The target is a TPR repeat-containing protein from Shewanella sp. HN-41.

Target sequence: MFIKSEQFFDAKLALKELCHLSPRYLTKLAHLEFLTGDSLAAVNTYNEYLSQFGEDIHAWIALANVFIRLGAIESAQIALNYVLSVEPDNKQATTLLSSLS

Starting nanobody, numbered sequentially along the chain: QVQLVESGGGSVQAGGSLRLSCAASGVTSSIFRMGWFRQAPGKQREFVAAITIRSGRTYYADSVKGRFTITRDNAKNTMYLQMDSLKPEDTAVYYCNANARTSVGLLESYWGQGTQVTVSS

Backbone model:
């Protein structure tokens, strides 16, 4: 569902409050920050989540996509290579890594 | 900001064992993963093994599973690679690697200078 820019601000504020209750909402906040173009905030929020749930490869892939948008290619490669060390047959990570020259 | 010092390389006959060490210094609290890569002459650098710092989980390339063991001494910020049942195809320069987060949340790789492992038949 597409949310207009005013509703994105309210949704981010609500998610920030939910993150006080459960860290699992951090990935939802980070994704919304990414979708709304706040890529630096998304990096910080994904890193906060991953400091607690560092084996969550879905979150590492999501962070890699944020790095790709930022042009932080080395950071994206590091994140994707970590995913492949955990799950060598991960097709998303393999596809994304191959698209980075 | 992170320095890696490798040791333990050398020459052995096939079937032998070696233990590599990698000591990390500097801003070691930023490191979230350490590992080993290797590069044989004329080939691309390839992944060998990794260990995550917080959980201690280990990961291995298929070519070394069951023969190599990666461990870490948290107190010394030192990682080890025990290499058993060595084969001539394990001959390569072995590089210690660390992945760290910067203060702005980007990721960086740090590399040691490499240590030669030579396995003769």

All structures and binding effects described here are computed, not measured.

## Variant 1: positions 105 and 107

Together, Gly105Tyr and Leu107Lys in CDR3 are predicted to weaken binding sharply. In the starting binder, Gly105 makes a backbone hydrogen bond to target Asn47, while Leu107 nestles among target Phe67, Ser75, Ile78 and Ala79. The variant cannot be placed reliably. Burying a charge in that largely nonpolar patch is a plausible cost, as is crowding by tyrosine.

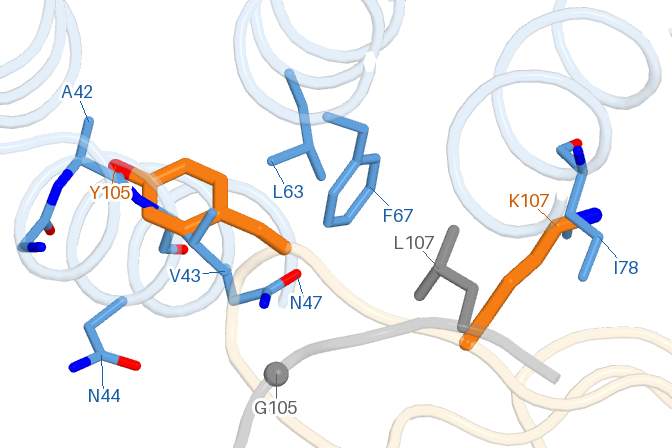
Gly105Tyr and Leu107Lys are overlaid on the earlier pose near target Asn47, Phe67 and Ile78, with old side chains gray, new ones orange and target residues blue. The close-ups each come from a single predicted structure, whose polar contacts are dashed; the text counts only contacts that most of the models share.

## Variant 2: positions 108 and 109

The CDR3 pair Glu108Asp and Ser109Arg is expected to hurt badly. Binder Glu108 only grazes target Ile78, and Ser109 rests against it. No dependable pose emerges afterward. Arginine may be too large for serine's place, though neither edit is tested alone.

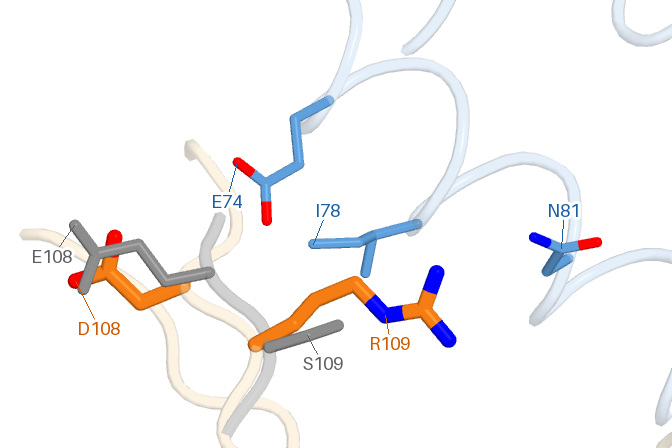
Glu108Asp and Ser109Arg are overlaid on the earlier pose beside target Glu74, Ile78 and Asn81.

## Variant 3: position 109

With Ser109Ala, the modelled interface is essentially unchanged. Alanine meets target Ile78 as serine does, suggesting that the hydroxyl is dispensable. The starting design remains the current lead.

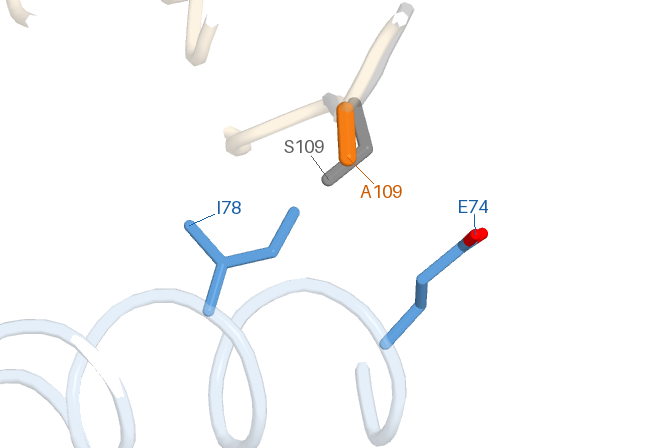
Ser109Ala is shown with target Glu74 and Ile78.

## Variant 4: positions 33 and 108

Arg33Gln in CDR1, combined with Glu108Arg in CDR3, is predicted to strengthen binding. Glutamine keeps arginine's contact with target Tyr82 and adds a hydrogen bond to target Ser85, which its shorter, neutral side chain may suit. Arg108 merely brushes target Glu74 and Ile78, though its charge could complement the glutamate.

Elsewhere, binder Phe32 gains contact with Tyr82, binder Arg57 forms a salt bridge with target Glu55, and framework Phe47 leaves Ser85. The credit cannot be divided, and both edits enter the current lead.

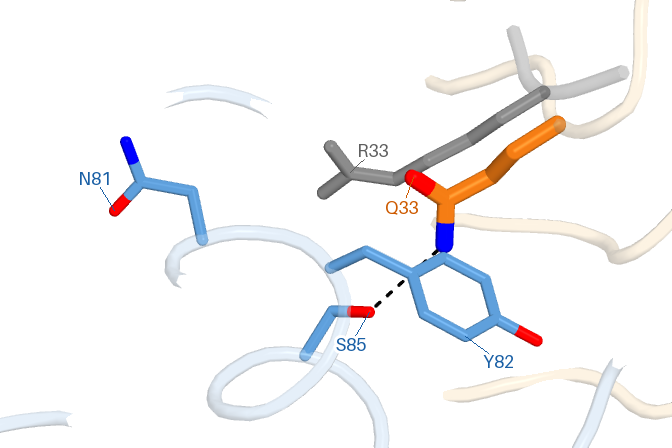
Arg33Gln is shown with target Asn81, Tyr82 and Ser85.

## Variant 5: position 32

The modelled interface deteriorates with Phe32Gly in CDR1. The phenyl ring lies against target Trp60 and Tyr82, whereas glycine holds no lasting contact. Hydrogen bonds from binder Gln33 to target Ser85 and binder Thr52 to target Glu55 also disappear, so the ring probably steadies its neighbors too.

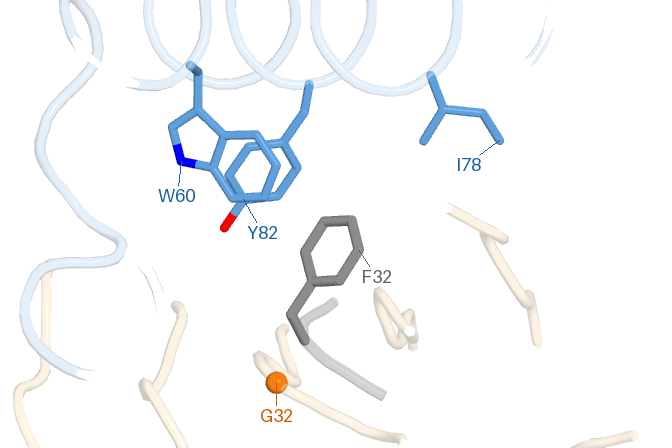
Phe32Gly is shown with target Trp60, Ile78 and Tyr82.

## Variant 6: positions 55 and 101

Ser55Val in CDR2 and Arg101Tyr in CDR3 are jointly expected to hurt a great deal. Lacking a hydroxyl, valine trades serine's hydrogen bond to target Glu55 for contact with target Gln52. Tyrosine, like arginine, touches and hydrogen-bonds to target Asn47, while binder Phe32 loses target Tyr82. The missing polar bond may matter, but either edit could be responsible.

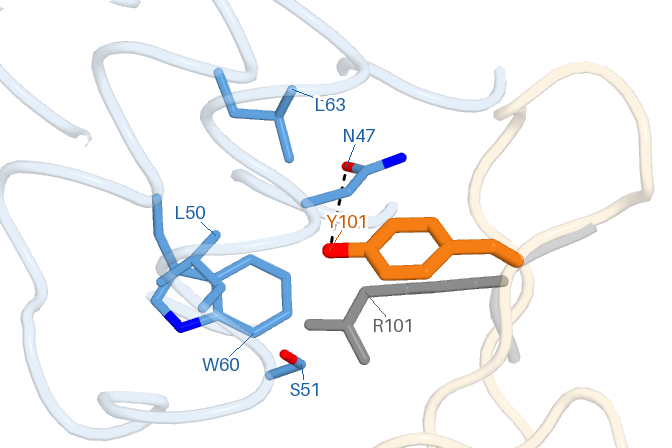
Arg101Tyr is shown with target Asn47, Leu50, Ser51 and Trp60.

## Variant 7: positions 52 and 109

Combining Thr52Gly in CDR2 with Ser109Thr is predicted to weaken binding greatly. In the current lead, Thr52 hydrogen-bonds to target Glu55 and touches target Tyr82, while Ser109 skims target Glu74 and Ile78. The variant's placement is uncertain. Glycine cannot supply threonine's side-chain contacts, and branching at 109 may add strain.

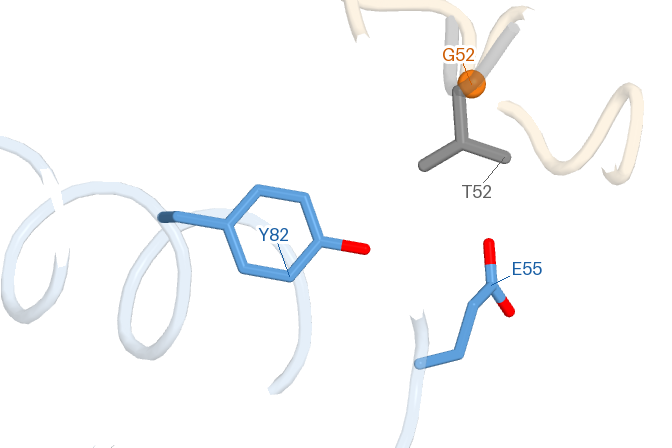
Thr52Gly is overlaid on the earlier pose beside target Glu55 and Tyr82.

## Variant 8: positions 106 and 109

With Leu106Phe and Ser109Phe in CDR3, the modelled interface deteriorates severely. Phe106 keeps leucine's contact with target Phe67 and adds Ala72, and Phe109 reaches target Ile78 and Tyr82. However, the binder shifts. Its Phe32 loses Tyr82, its Gln33 switches hydrogen-bond partner from target Ser85 to Tyr82, and framework Phe37 moves against both of those residues. The added bulk seems to displace a better arrangement.

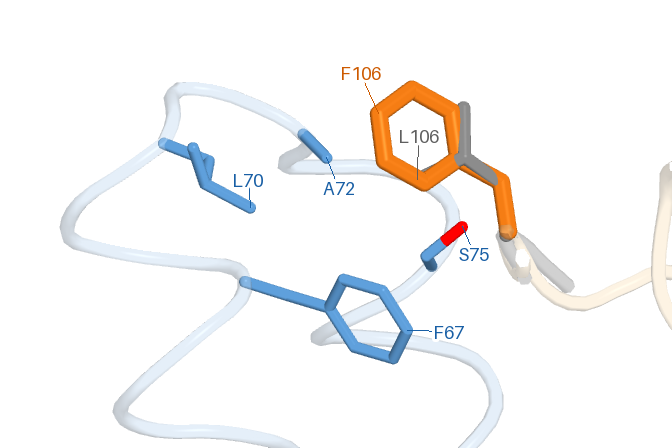
Leu106Phe is shown with target Phe67, Leu70, Ala72 and Ser75.

## Variant 9: positions 101 and 107

A large predicted weakening of binding follows Arg101Lys with Leu107Gln. Binder Arg101 hydrogen-bonds to target Asn47, and Leu107 fills the patch by target Phe67, but the variant yields no trustworthy pose. Lysine offers fewer hydrogen-bonding options, and polar glutamine may suit the patch poorly.

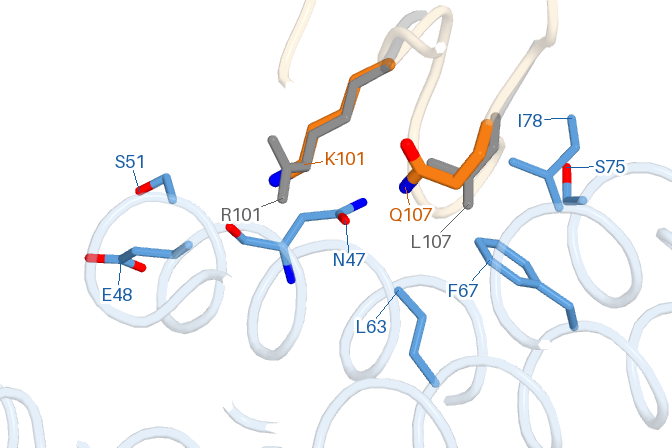
Arg101Lys and Leu107Gln are overlaid on the earlier pose near target Asn47, Phe67 and Ile78.

## Variant 10: position 99

Asn99Leu in CDR3 is expected to hurt. Asparagine sits against target Ile78, whereas leucine meets target Trp60 and Tyr82 in a shifted pose. Framework Phe37 and Phe47 gain contacts, but binder Phe32 loses Tyr82 and Gln33 again bonds to Tyr82 instead of target Ser85. Leucine may compete with Phe32 for the same aromatic surface.

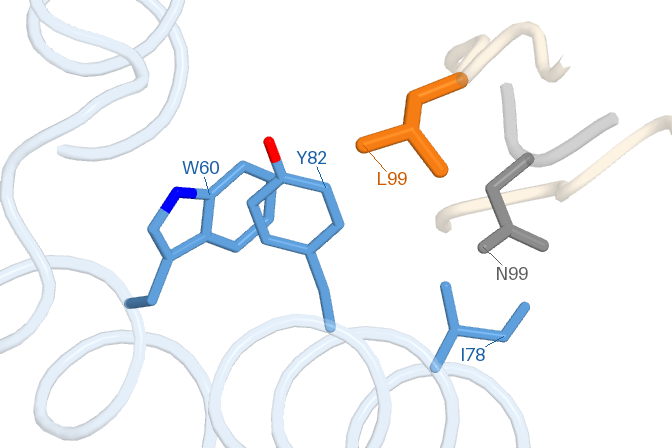
Asn99Leu is shown with target Trp60, Ile78 and Tyr82.

## Variant 11: positions 99 and 107

Asn99Gly paired with Leu107Phe is predicted to weaken binding. Phe107 retains leucine's contacts, including the backbone hydrogen bond to target Ser75, and extends to target Trp60 and Leu63. Gly99 gives up target Ile78. Binder Phe47 regains target Ser85, while Thr52 loses its bond to target Glu55. The ring appears to fit, but its own effect is unresolved.

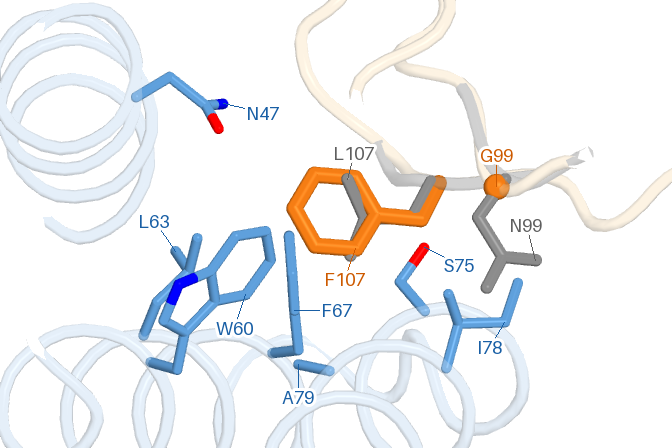
Asn99Gly and Leu107Phe are shown with target Trp60, Leu63, Phe67 and Ile78.

## Variant 12: position 52

The modelled interface improves with Thr52Asn. Threonine hydrogen-bonds to target Glu55 and touches Tyr82; asparagine hydrogen-bonds to both, probably because its amide spans the gap. Binder Phe47 returns to target Ser85, although Glu55 loses its salt bridge with binder Arg57 and a hydrogen bond with binder Tyr59. The edit joins the current lead.

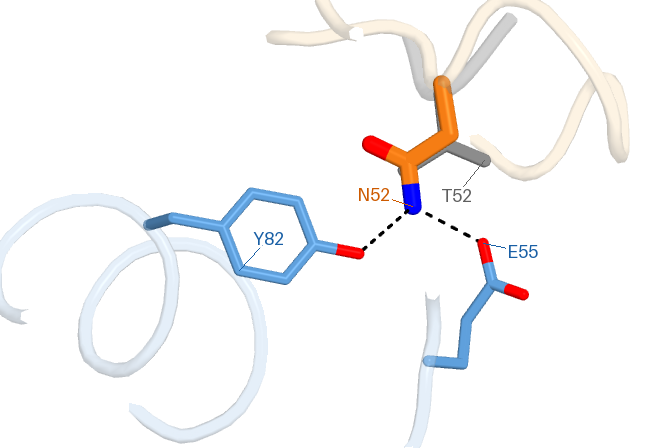
Thr52Asn is shown with target Glu55 and Tyr82.

## Variant 13: position 109

Ser109Leu is expected to hurt substantially. Leucine reaches past serine's partner, target Ile78, to Tyr82, and the pose shifts much as in variant 8. Binder Phe32 loses Tyr82, and Gln33 loses its bond to target Ser85. This lone edit suggests that bulk at 109 is enough to unseat CDR1.

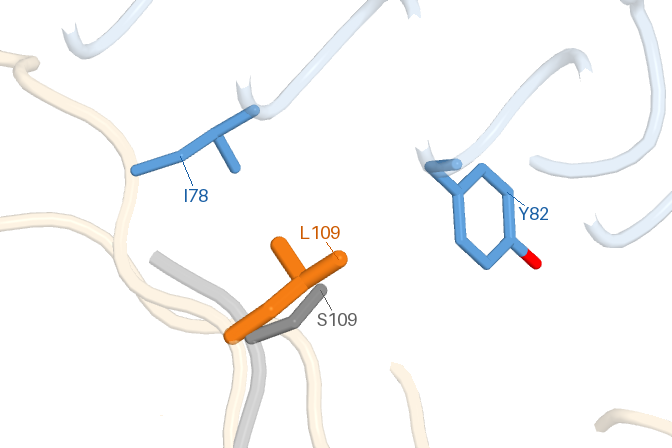
Ser109Leu is shown with target Ile78 and Tyr82, the old binder overlaid on the new pose.

## Variant 14: positions 32 and 99

Under Phe32Tyr and Asn99Gln, the modelled interface deteriorates sharply. Binder Phe32 contacts target Trp60 and Tyr82, and Asn99 contacts target Ile78, but the variant has no reliable placement. Both edits lengthen a side chain, possibly overfilling a snug region.

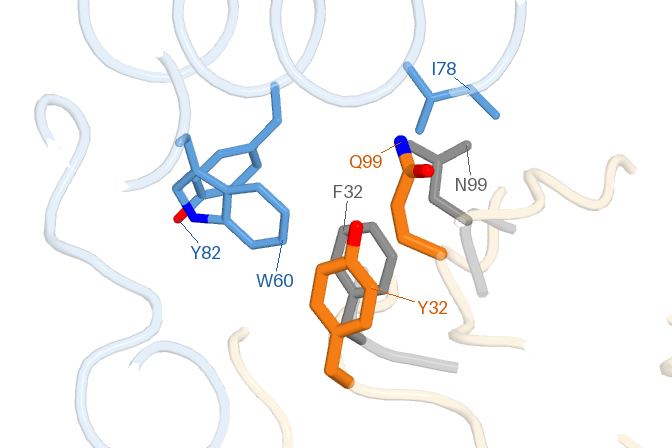
Phe32Tyr and Asn99Gln are shown with target Trp60, Ile78 and Tyr82.

## Variant 15: position 57

Arg57Lys in CDR2 leaves predicted binding about the same. Both long, positive side chains lie against target Glu55, so they appear interchangeable here. The current lead keeps arginine.

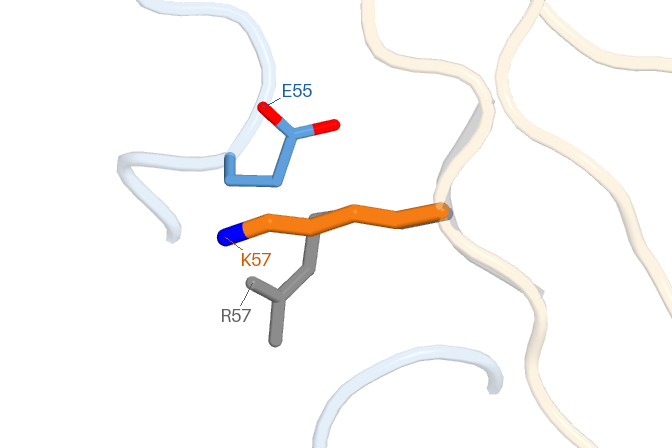
Arg57Lys is shown with target Glu55.

## Variant 16: positions 99 and 105

Asn99Ser together with Gly105Phe is predicted to weaken binding markedly. The shorter serine hardly reaches target Ile78. Phe105 touches target Leu40 and Val43 but lacks glycine's backbone hydrogen bond to target Asn47. Binder Tyr59 regains its bond to target Glu55, while Asn52 no longer rests against target Tyr82. The new nonpolar contacts apparently do not repay these losses.

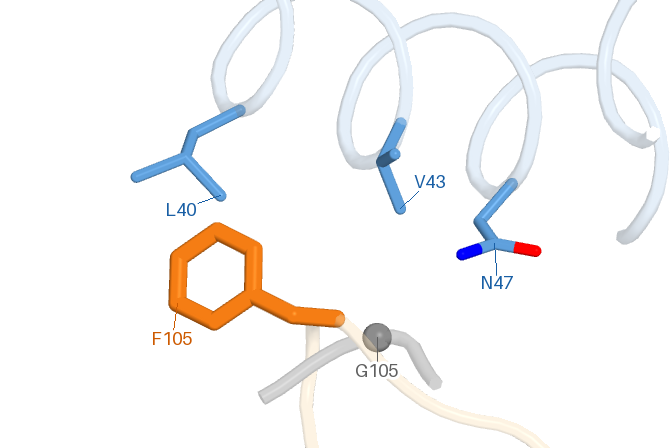
Gly105Phe is shown with target Leu40, Val43 and Asn47.

## What the target wants

The best design is variant 12, carrying Arg33Gln, Thr52Asn and Glu108Arg. It is predicted to bind far better than the start, with a confidently modelled interface.

Final sequence: QVQLVESGGGSVQAGGSLRLSCAASGVTSSIFQMGWFRQAPGKQREFVAAINIRSGRTYYADSVKGRFTITRDNAKNTMYLQMDSLKPEDTAVYYCNANARTSVGLLRSYWGQGTQVTVSS

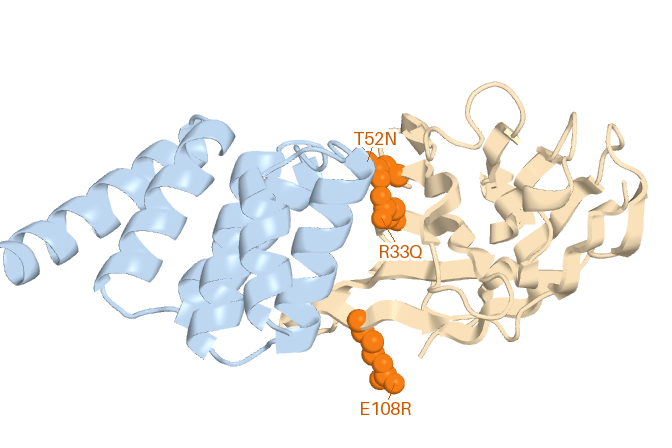
The final complex shows the target in pale blue, the binder in pale orange and the changed side chains as orange spheres.

The predictions favor nonpolar anchors: binder Phe32 against target Trp60 and Tyr82, Leu106 against target Phe67, and Leu107 among target Phe67, Ser75, Ile78 and Ala79. Binder Phe47 and Tyr59 cover target Ser85.

Around these, they favor compact hydrogen-bonding side chains: binder Gln33 for target Ser85, Asn52 for target Glu55 and Tyr82, and Ser55 for Glu55. Binder Arg101 and the Gly105 backbone hold target Asn47, while the untested Arg54 bonds to the target Ser51 backbone. Position 57 accepts arginine or lysine. Beside target Ile78, asparagine is preferred at 99 and serine or alanine at 109.

The predictions argue against bulk at 109, leucine at 99 and removal of the ring at 32. Polar residues at 107 and aromatic ones at 105 also look unfavorable, though they are seen only in paired edits. Extra contacts tend not to pay when they displace the existing fit around target Tyr82.